Designing a minibinder against a CBS domain-containing protein from Paraburkholderia

This site posed a problem of mixed chemistry. Its largely helical surface placed methionine, valine, leucine and phenylalanine side chains beside acidic and basic ones. Burying nonpolar groups is generally favorable, whereas taking water away from a charge is costly, and here the two lay close together.

The target, a CBS domain-containing protein from Paraburkholderia, had this sequence: MVAVSEIMTRVPVKLAPADSMQRAAELMHALDVSAIPVCDSNVLVGMVTDRDVLFRGVSQGKNAHTVVSEVCTRNVKRCYEYDDVDTVRETMQAEQISRLPVVNRDQELVGIVSLGDLATWADKDTGDAPGPTSRQSVRVR

The starting design was a 74-residue minibinder: MSAFEILKEWAEESEEGKEFYEKLKKFETIEDFKEFFEYAIENEAGKKIVYLAVEIPDFIEYIKEFKKKLEEEE

The two are predicted to dock like this:
Amino acid sequence: MVAVSEIMTRVPVKLAPADSMQRAAELMHALDVSAIPVCDSNVLVGMVTDRDVLFRGVSQGKNAHTVVSEVCTRNVKRCYEYDDVDTVRETMQAEQISRLPVVNRDQELVGIVSLGDLATWADKDTGDAPGPTSRQSVRVR
Amino acid sequence: MSAFEILKEWAEESEEGKEFYEKLKKFETIEDFKEFFEYAIENEAGKKIVYLAVEIPDFIEYIKEFKKKLEEEE
């Protein structure tokens, strides 16, 4: 059994609720990711996605100075640092989630995990060869 | 370099940009721009379009002017 904390990216880039939509867009572009966690102090409170920026921001006439709290997704799926890697991978695959925030028991953001990271880990130590299966493409960007 | 020049250069130099440019030329309404945004998100170009859409003040109006200027070149 391997915990998510063993493979997650530590010290992830994050936004504060009062950070601008411009800052969110800059980070998405610079880091080549489609979603950035939003934290109030250290507590995960939301996620800003490229879809949020375009459809809840730009399409509604909001500008670059709009704070991310106005456009972010608040019901954010997350996992815990002690969660089992295989369980998390299965959940992310089933829900078509490419990046998942990792929190501690106080709901503070401690990492982020991608399907790519989990797939690479699984290939190192799996000897099973299940029958042919369809897999969704993983979008890490 | 202006946002117009960045968008035009990207549209001329990449296969993804050429496709966005052709779709952009057909957009006339706010509903067309929503479909354009959906296309951008689905095609890995979404991060660049998000960046441009936020950096350009009044992006929807800018794109309408951009399209008009291109049509003037006949």
């Amino acid at each position: 059994m391997v915990a998510v904390s063993e493979i997650m990216t530590r010290v992830p880039v994050k936004l504060a609720p009062a950070d601008s939509m411009q800052r969110a867009a800059e980070l998405m572009h610079a880091l080549d990711v489609s979603a950035i966690p939003v934290c109030d102090s250290n507590v995960l409170v939301g996620m800003v996605t490229d879809r949020d920026v375009l459809f809840r921001g730009v399409s509604q006439g909001k500008n670059a100075h709009t704070v991310v709290s106005e456009v972010c997704t608040r019901n954010v799926k997350r996992c815990y640092e002690y969660d089992d890697v295989d369980t998390v991978r299965e959940t992310m695959q089933a829900e078509q989630i490419s990046r998942l925030p990792v929190v501690n028991r106080d709901q503070e953001l401690v990492g982020i995990v991608s399907l790519g990271d989990l797939a690479t880990w699984a290939d190192k130590d799996t000897g099973d060869a299940p029958g042919p299966t369809s897999r969704q493409s993983v979008r890490v960007r | 370099m202006s946002a117009f020049e960045i968008l035009k250069e990207w549209a001329e130099e990449s296969e993804e940009g050429k496709e966005f440019y052709e779709k952009l030329k057909k957009f006339e309404t706010i509903e067309d721009f929503k479909e354009f945004f959906e296309y951008a998100i689905e095609n890995e170009a979404g991060k660049k379009i998000v960046y441009l859409a936020v950096e350009i003040p009044d992006f929807i109006e800018y794109i309408k002017e951009f399209k008009k200027k291109l049509e003037e070149e006949e």

The structures and binding effects described here, however plausible, are predictions and were never measured.

At the start, the binder's third helix laid Lys34, Phe37, Glu38 and Ile41 over the target's Phe55 and its surroundings, with Glu38 forming a salt bridge to target Arg51. The fourth helix, running through binder Lys47, Val50, Tyr51, Val54 and Glu55, covered the target from Met21 to Val33. A script chose the mutations, all in the binder, and each variant was compared with its parent, the best design up to that point.

The variant combining F37L, E38D and V54I was predicted to bind the target worse. In the parent, binder Phe37 lay against target Leu54, Phe55 and Val58, Glu38 paired with target Arg51, and binder Val54 sat among target Met21, Gln22, Ala25 and Ala64. The mutations removed a ring, shortened an acid and enlarged a well-surrounded side chain. The variant could not be placed reliably, and no one change could be blamed.

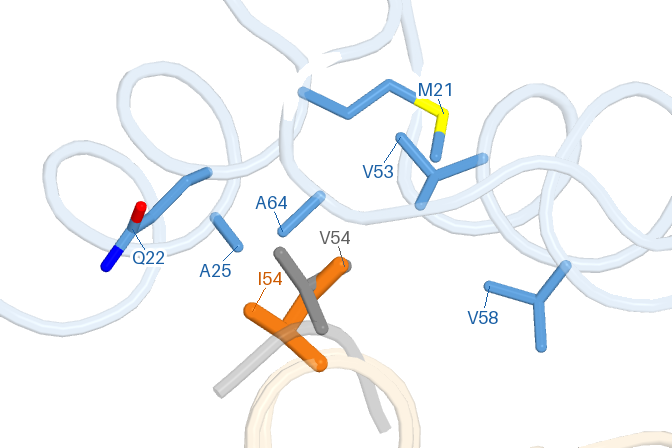
V54I near target Met21, Gln22, Ala25 and Ala64, with the old side chain gray, the new one orange and target residues blue. These views use one predicted model apiece and draw its polar contacts as dashes; the text goes by what most predictions agree on, which may be fewer bonds.

Under E42D, predicted affinity moved downward. Binder Glu42, in the third helix, had no stable contact with the target, and the variant's position was uncertain. Aspartate suits helices less well than glutamate, so the cost may have arisen within the binder.

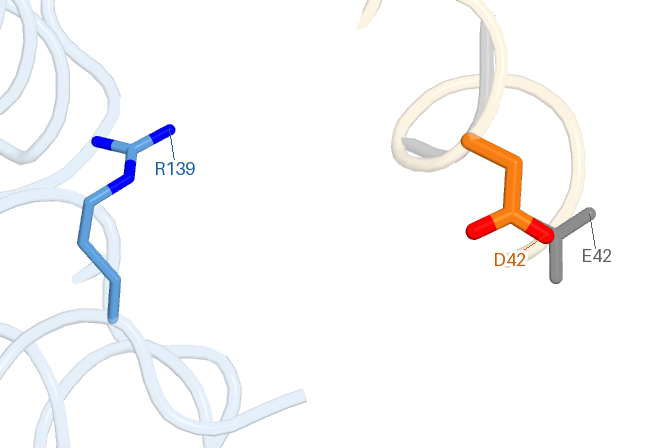
E42D with target Arg139.

With E44L, the modelled interaction was undermined. Binder Glu44 lay in the loop between the two contacting helices and made no lasting contact of its own. The leucine variant gave no dependable arrangement of the complex, and the contacts left the loss unexplained.

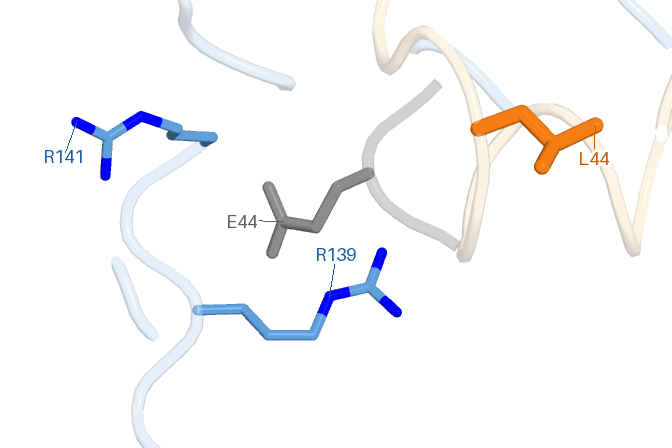
E44L, laid onto the parent's pose, with target Arg139 and Arg141.

Against the parent, the variant with K34A, F37Y and K47E was expected to be the weaker binder. Binder Lys34 had rested on target Phe55, Phe37 on the nonpolar patch around it, and Lys47 had formed a salt bridge with target Asp32. An acid facing Asp32, or a hydroxyl on that patch, might have been unwelcome, but no trustworthy structure emerged and the effects could not be separated.

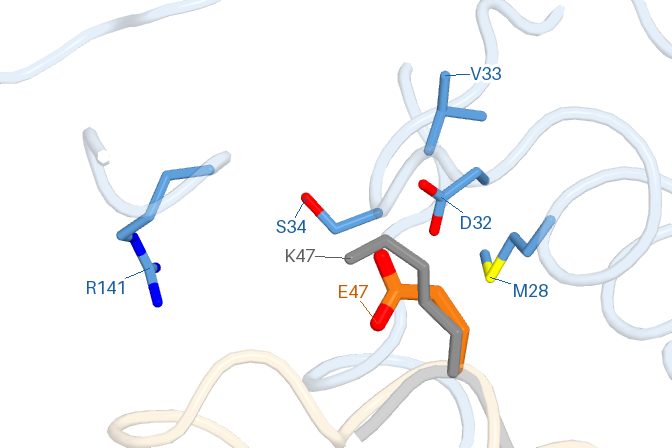
K47E with target Met28, Asp32, Val33 and Ser34.

The K47P variant was predicted to bind better. Near the start of the binder's fourth helix, lysine had touched target Val33 and paired with Asp32. Proline gave up that salt bridge, kept Val33 and reached target Met28, while binder Phe59 lost contact with target Val58. Proline is often comfortable in the first turn of a helix, and its nonpolar ring may have suited this spot better than a flexible, charged chain. K47P was carried forward.

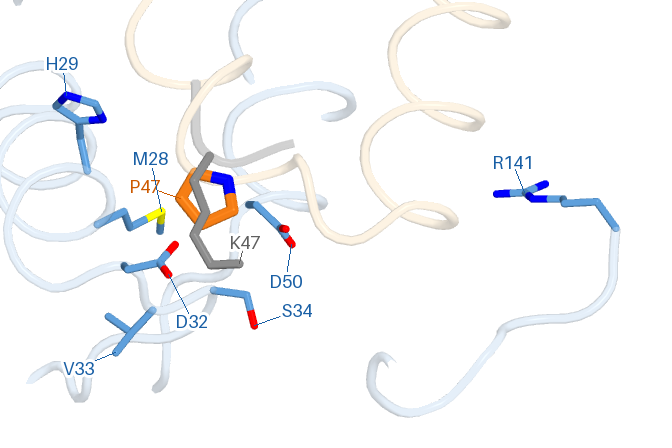
K47P with target Met28, Asp32, Val33 and Asp50.

Under I6Q, E44L and E55L together, computed affinity fell. Binder positions 6 and 44 had no regular target contact before or after. Leu55 removed an acid lying near target Glu26 but found no partner itself. Elsewhere, binder Phe33 reached target Ser59 and Glu42 paired with target Arg51, while binder Pro47 lost target Val33 and Val50 lost target Ala25. Those losses may have outweighed the gains, though E44L had also fared poorly alone.

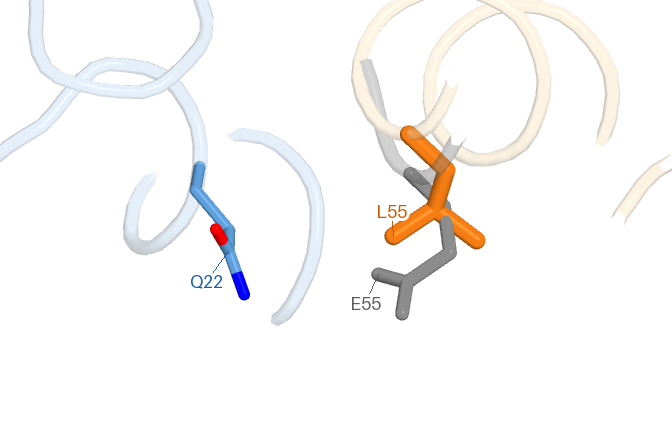
E55L with target Gln22.

I30Q left the predicted interaction essentially undisturbed. Binder Ile30, in the third helix, had made no consistent contact. Glutamine formed a hydrogen bond to the backbone of target Ser59, and binder Phe33 also met that serine. A hydrogen bond at an exposed edge largely replaces one with water, which may be why it brought so little. The K47P design remained the parent.

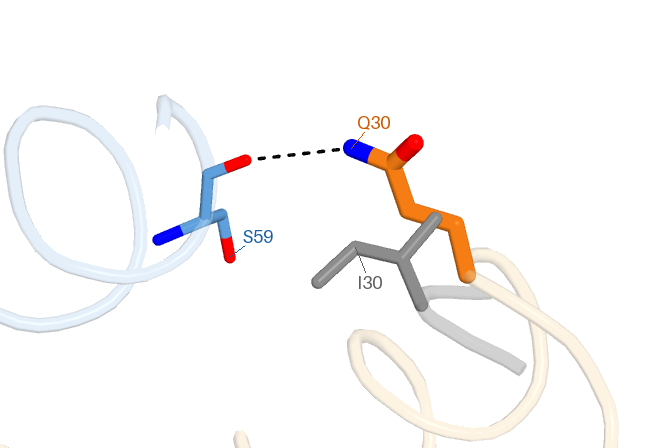
I30Q with target Ser59.

Compared with the parent, the variant with E38W, E44W and I60M was expected to be a far weaker binder. It replaced binder Glu38, the partner of target Arg51, with a large ring, put another in the loop, and altered Ile60, which had only grazed target Val58. No reliable complex was obtained. Crowding by tryptophan was a plausible cause, but none of the mutations was isolated here.

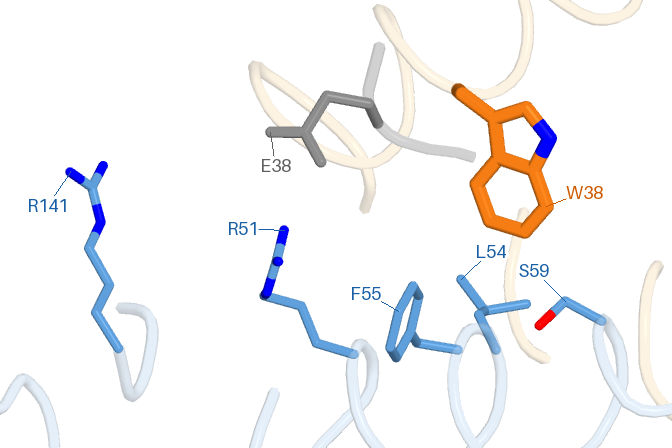
E38W with target Arg51, Leu54 and Phe55.

The variant with I6V, K34D and P47L was predicted to bind about equally well. Binder position 6 stayed clear of the target, and Asp34 touched target Phe55 as lysine had, despite the reversed charge. Leu47 kept target Met28 and Val33 and added Asp32 and Ser34, while binder Val50 lost target Ala25. Unless the mutations offset each other, leucine could stand in for proline, although its wider reach brought no evident gain.

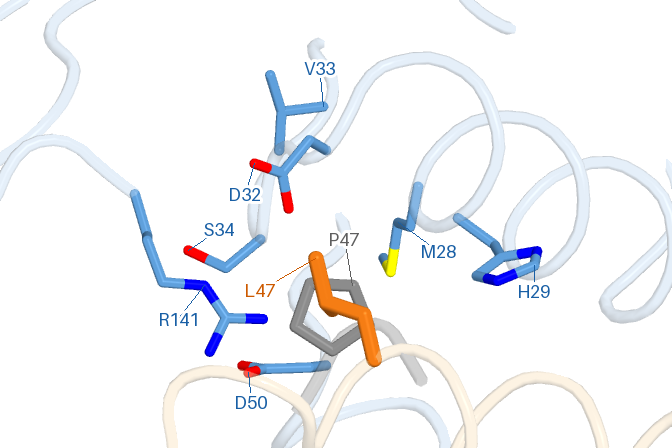
P47L with target Met28, Asp32, Val33 and Ser34.

Under K34L, modelled affinity hardly moved. Leucine at this third-helix position leaned on target Phe55, as lysine and aspartate had. Such different side chains making the same contact suggested a tolerant spot on the rim of the interface.

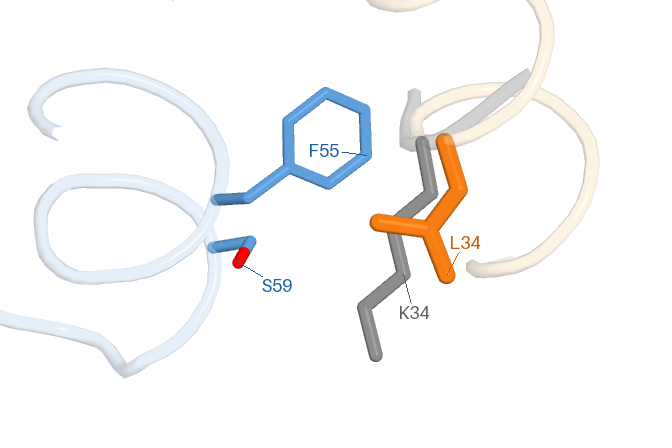
K34L with target Phe55 and Ser59.

With E42Y, the computed interaction was largely unchanged. Binder Glu42 had only brushed target Arg139 in this parent. Tyrosine established no contact, and binder Pro47 lost target Val33. The acid therefore seemed dispensable, consistent with the earlier aspartate result reflecting something other than a lost target contact.

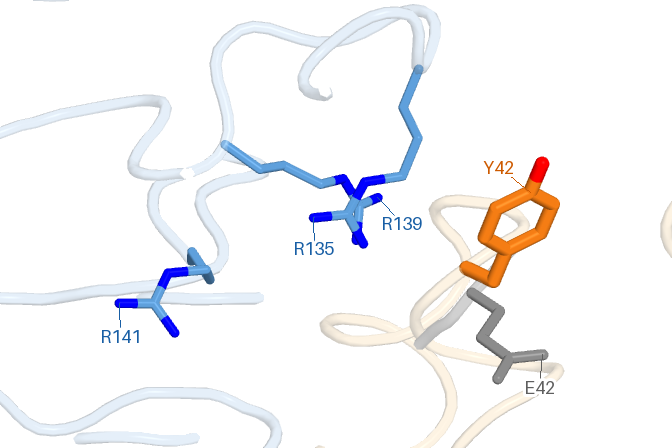
E42Y with target Arg135, Arg139 and Arg141.

Relative to the parent, the G46K variant was predicted to be much the weaker binder. Binder Gly46, at the head of the fourth helix, lay just within reach of target Asp50. A lysine might seem a natural partner for that acid, yet the variant could not be positioned with confidence. Glycine has only a hydrogen for a side chain, and probably allowed a close approach or a backbone shape that lysine could not match.

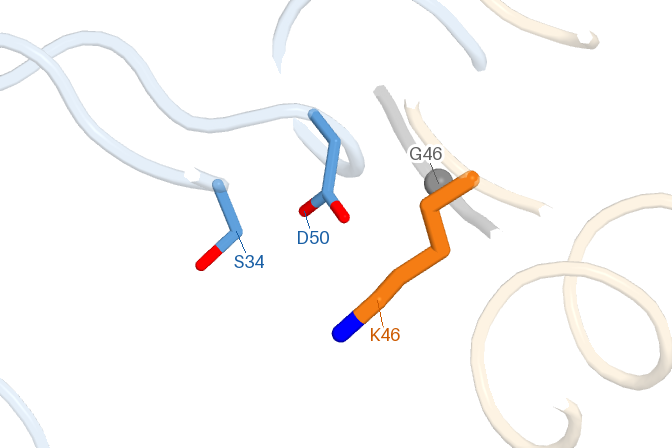
G46K with target Ser34 and Asp50.

The variant with E16M, F37M and E38A was expected to bind about as well as the parent. Binder position 16 remained off the interface. Met37 kept target Leu54 but lost Phe55 and Val58, and Ala38 gave up the salt bridge to target Arg51, only skimming Phe55. Binder Ile41 traded target Phe55 for Asp50. In this combination, at least, neither the aromatic ring nor the salt bridge appeared essential.

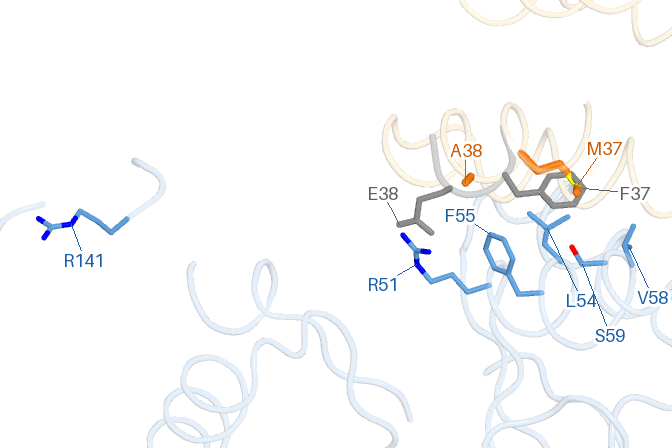
F37M and E38A with target Arg51, Leu54, Phe55 and Val58.

Under I30V, predicted affinity stayed about level. Neither isoleucine nor the smaller valine made a lasting contact with the target. Together with the glutamine result, this suggested that binder position 30 contributed little in this parent.

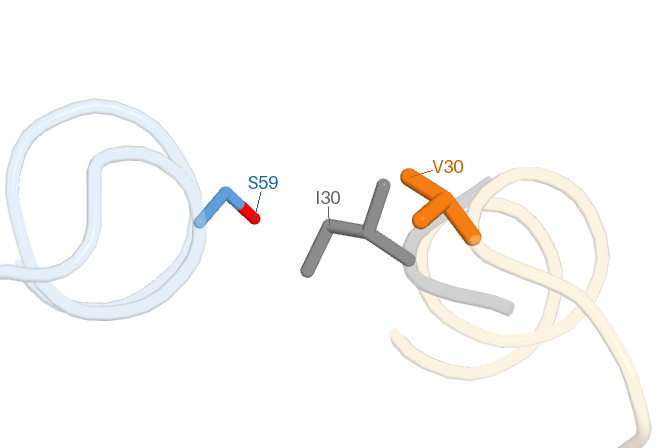
I30V with target Ser59.

With F37V, I41E and E44N, the modelled interaction was weakened. Binder Phe37 and Ile41 had together covered target Leu54 and Phe55, and Ile41 also touched Arg51. Valine offered less reach, and glutamate brought a charge toward nonpolar side chains and near target Asp50. Either could have hurt, but the variant's placement was too uncertain to tell, and the loop had changed as well.

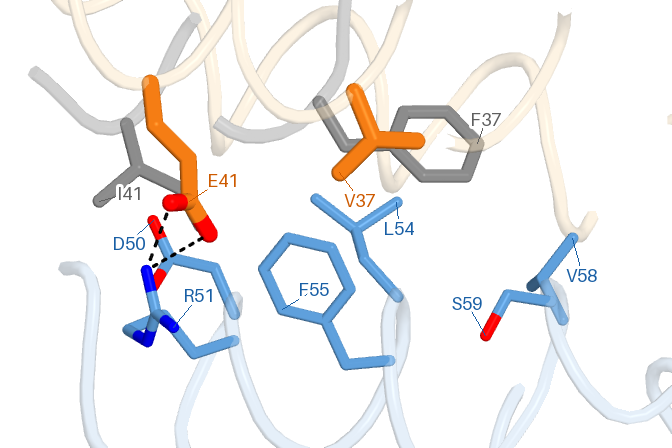
I41E and F37V with target Asp50, Arg51, Leu54 and Phe55.

Against the parent, the variant with I30S, F37T and I60L was expected to be the weaker binder. Binder Ile30 and Ile60 had little or no contact to lose, whereas Phe37 had spanned target Leu54, Phe55 and Val58. The short, polar threonine was thus the natural suspect. No convincing complex was found, however, and the other mutations could have disturbed the binder's own fold.

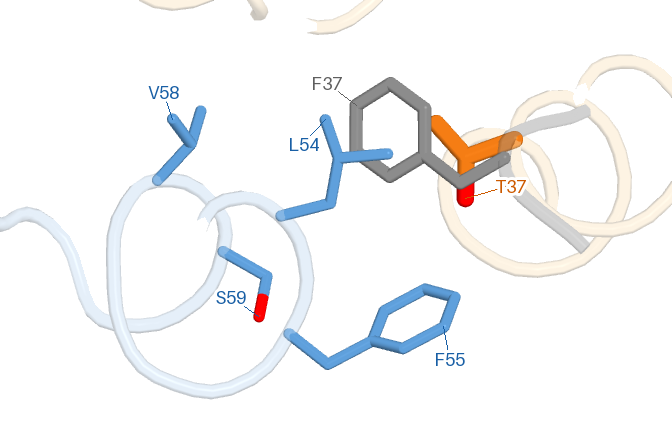
F37T with target Leu54, Phe55, Val58 and Ser59.

The E44N variant was predicted to bind about equally well. Like glutamate, asparagine in this binder loop stayed out of regular contact with the target. The loop apparently needed no charge, though it may have preferred a polar residue to leucine or tryptophan. This also pointed to F37V or I41E as the likelier trouble in the earlier variant containing E44N.

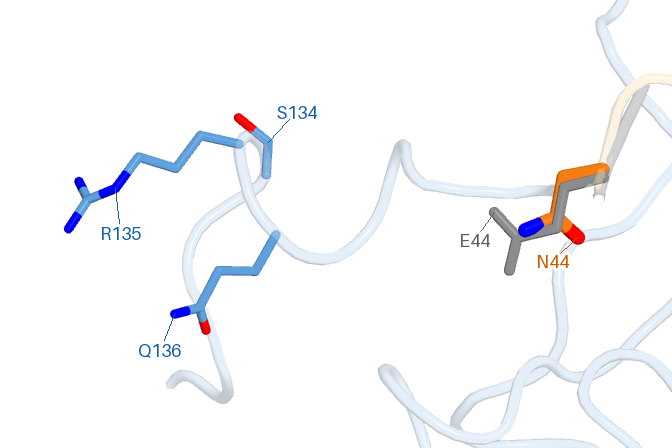
E44N with target Ser134, Arg135 and Gln136.

Under I60M alone, computed affinity rose. Binder Ile60, in the fifth helix, had been in marginal contact with target Val58, and methionine had no persistent contact, so the interface did not explain the gain. The unbranched side chain may have settled better within the binder. The result also made the tryptophans the likelier cause of the earlier large loss. I60M joined K47P in the parent.

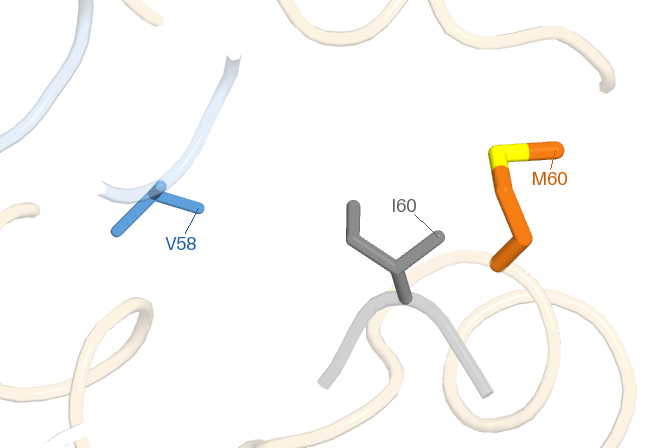
I60M with target Val58.

With F27L, V50A and D58N, the predicted interaction was greatly reinforced. Binder positions 27 and 58 lay in loops and had no stable target contact in either form. Binder Val50 had touched target Ala25, Met28, Asp50, Val53 and Leu54, and alanine kept only Asp50, Val53 and Leu54. New contacts appeared between binder Ile30 and target Ser59, binder Pro47 and target Asp50, and binder Lys48 and target His29. The smaller side chain may have let the fourth helix settle closer, but the credit belonged to the mutations as a set, and all were kept.

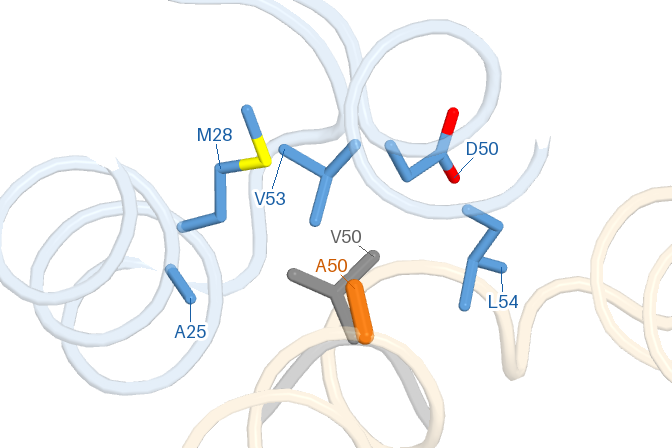
V50A with target Ala25, Met28, Asp50, Val53 and Leu54.

That variant was the best overall. It carried F27L, K47P, V50A, D58N and I60M, had a confidently modelled interface, and was predicted to bind far better than the starting design.

Its sequence was: MSAFEILKEWAEESEEGKEFYEKLKKLETIEDFKEFFEYAIENEAGPKIAYLAVEIPNFMEYIKEFKKKLEEEE

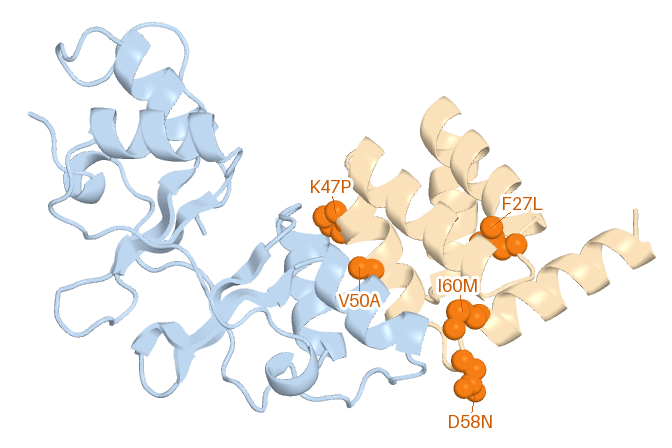
The final complex, with the target pale blue, the binder pale orange and the side chains that differ from the start as orange spheres.

For this target, the predictions favored nonpolar cover over its Leu54, Phe55 and Val58, supplied mainly by binder Phe37 and Ile41, with Ile49 and Ala53 alongside. Position 37 seemed to want a sizeable nonpolar side chain, phenylalanine or perhaps methionine. Variants with leucine, tyrosine, valine or threonine there, or glutamate at 41, all fared worse, although always in company with other mutations.

Along the binder's fourth helix, the predictions favored compact residues: glycine at 46, proline at 47 against target Met28 and, as part of a combined change, alanine at 50 against target Asp50, Val53 and Leu54. Binder Tyr51 beside target Glu26 and His29, and Val54 among target Met21, Gln22, Ala25 and Ala64, completed that face, though neither was tested alone. Away from the center, methionine was preferred at binder position 60.

Salt bridges seemed to count for less than fit: the one to target Asp32 was shed in a predicted improvement, and the one to target Arg51 was dispensable in one combination. Binder positions 30 and 34 tolerated varied chemistry. The predictions argued against lysine at binder position 46, aspartate at 42, leucine at 44 and, less certainly, tryptophan at 38 or 44.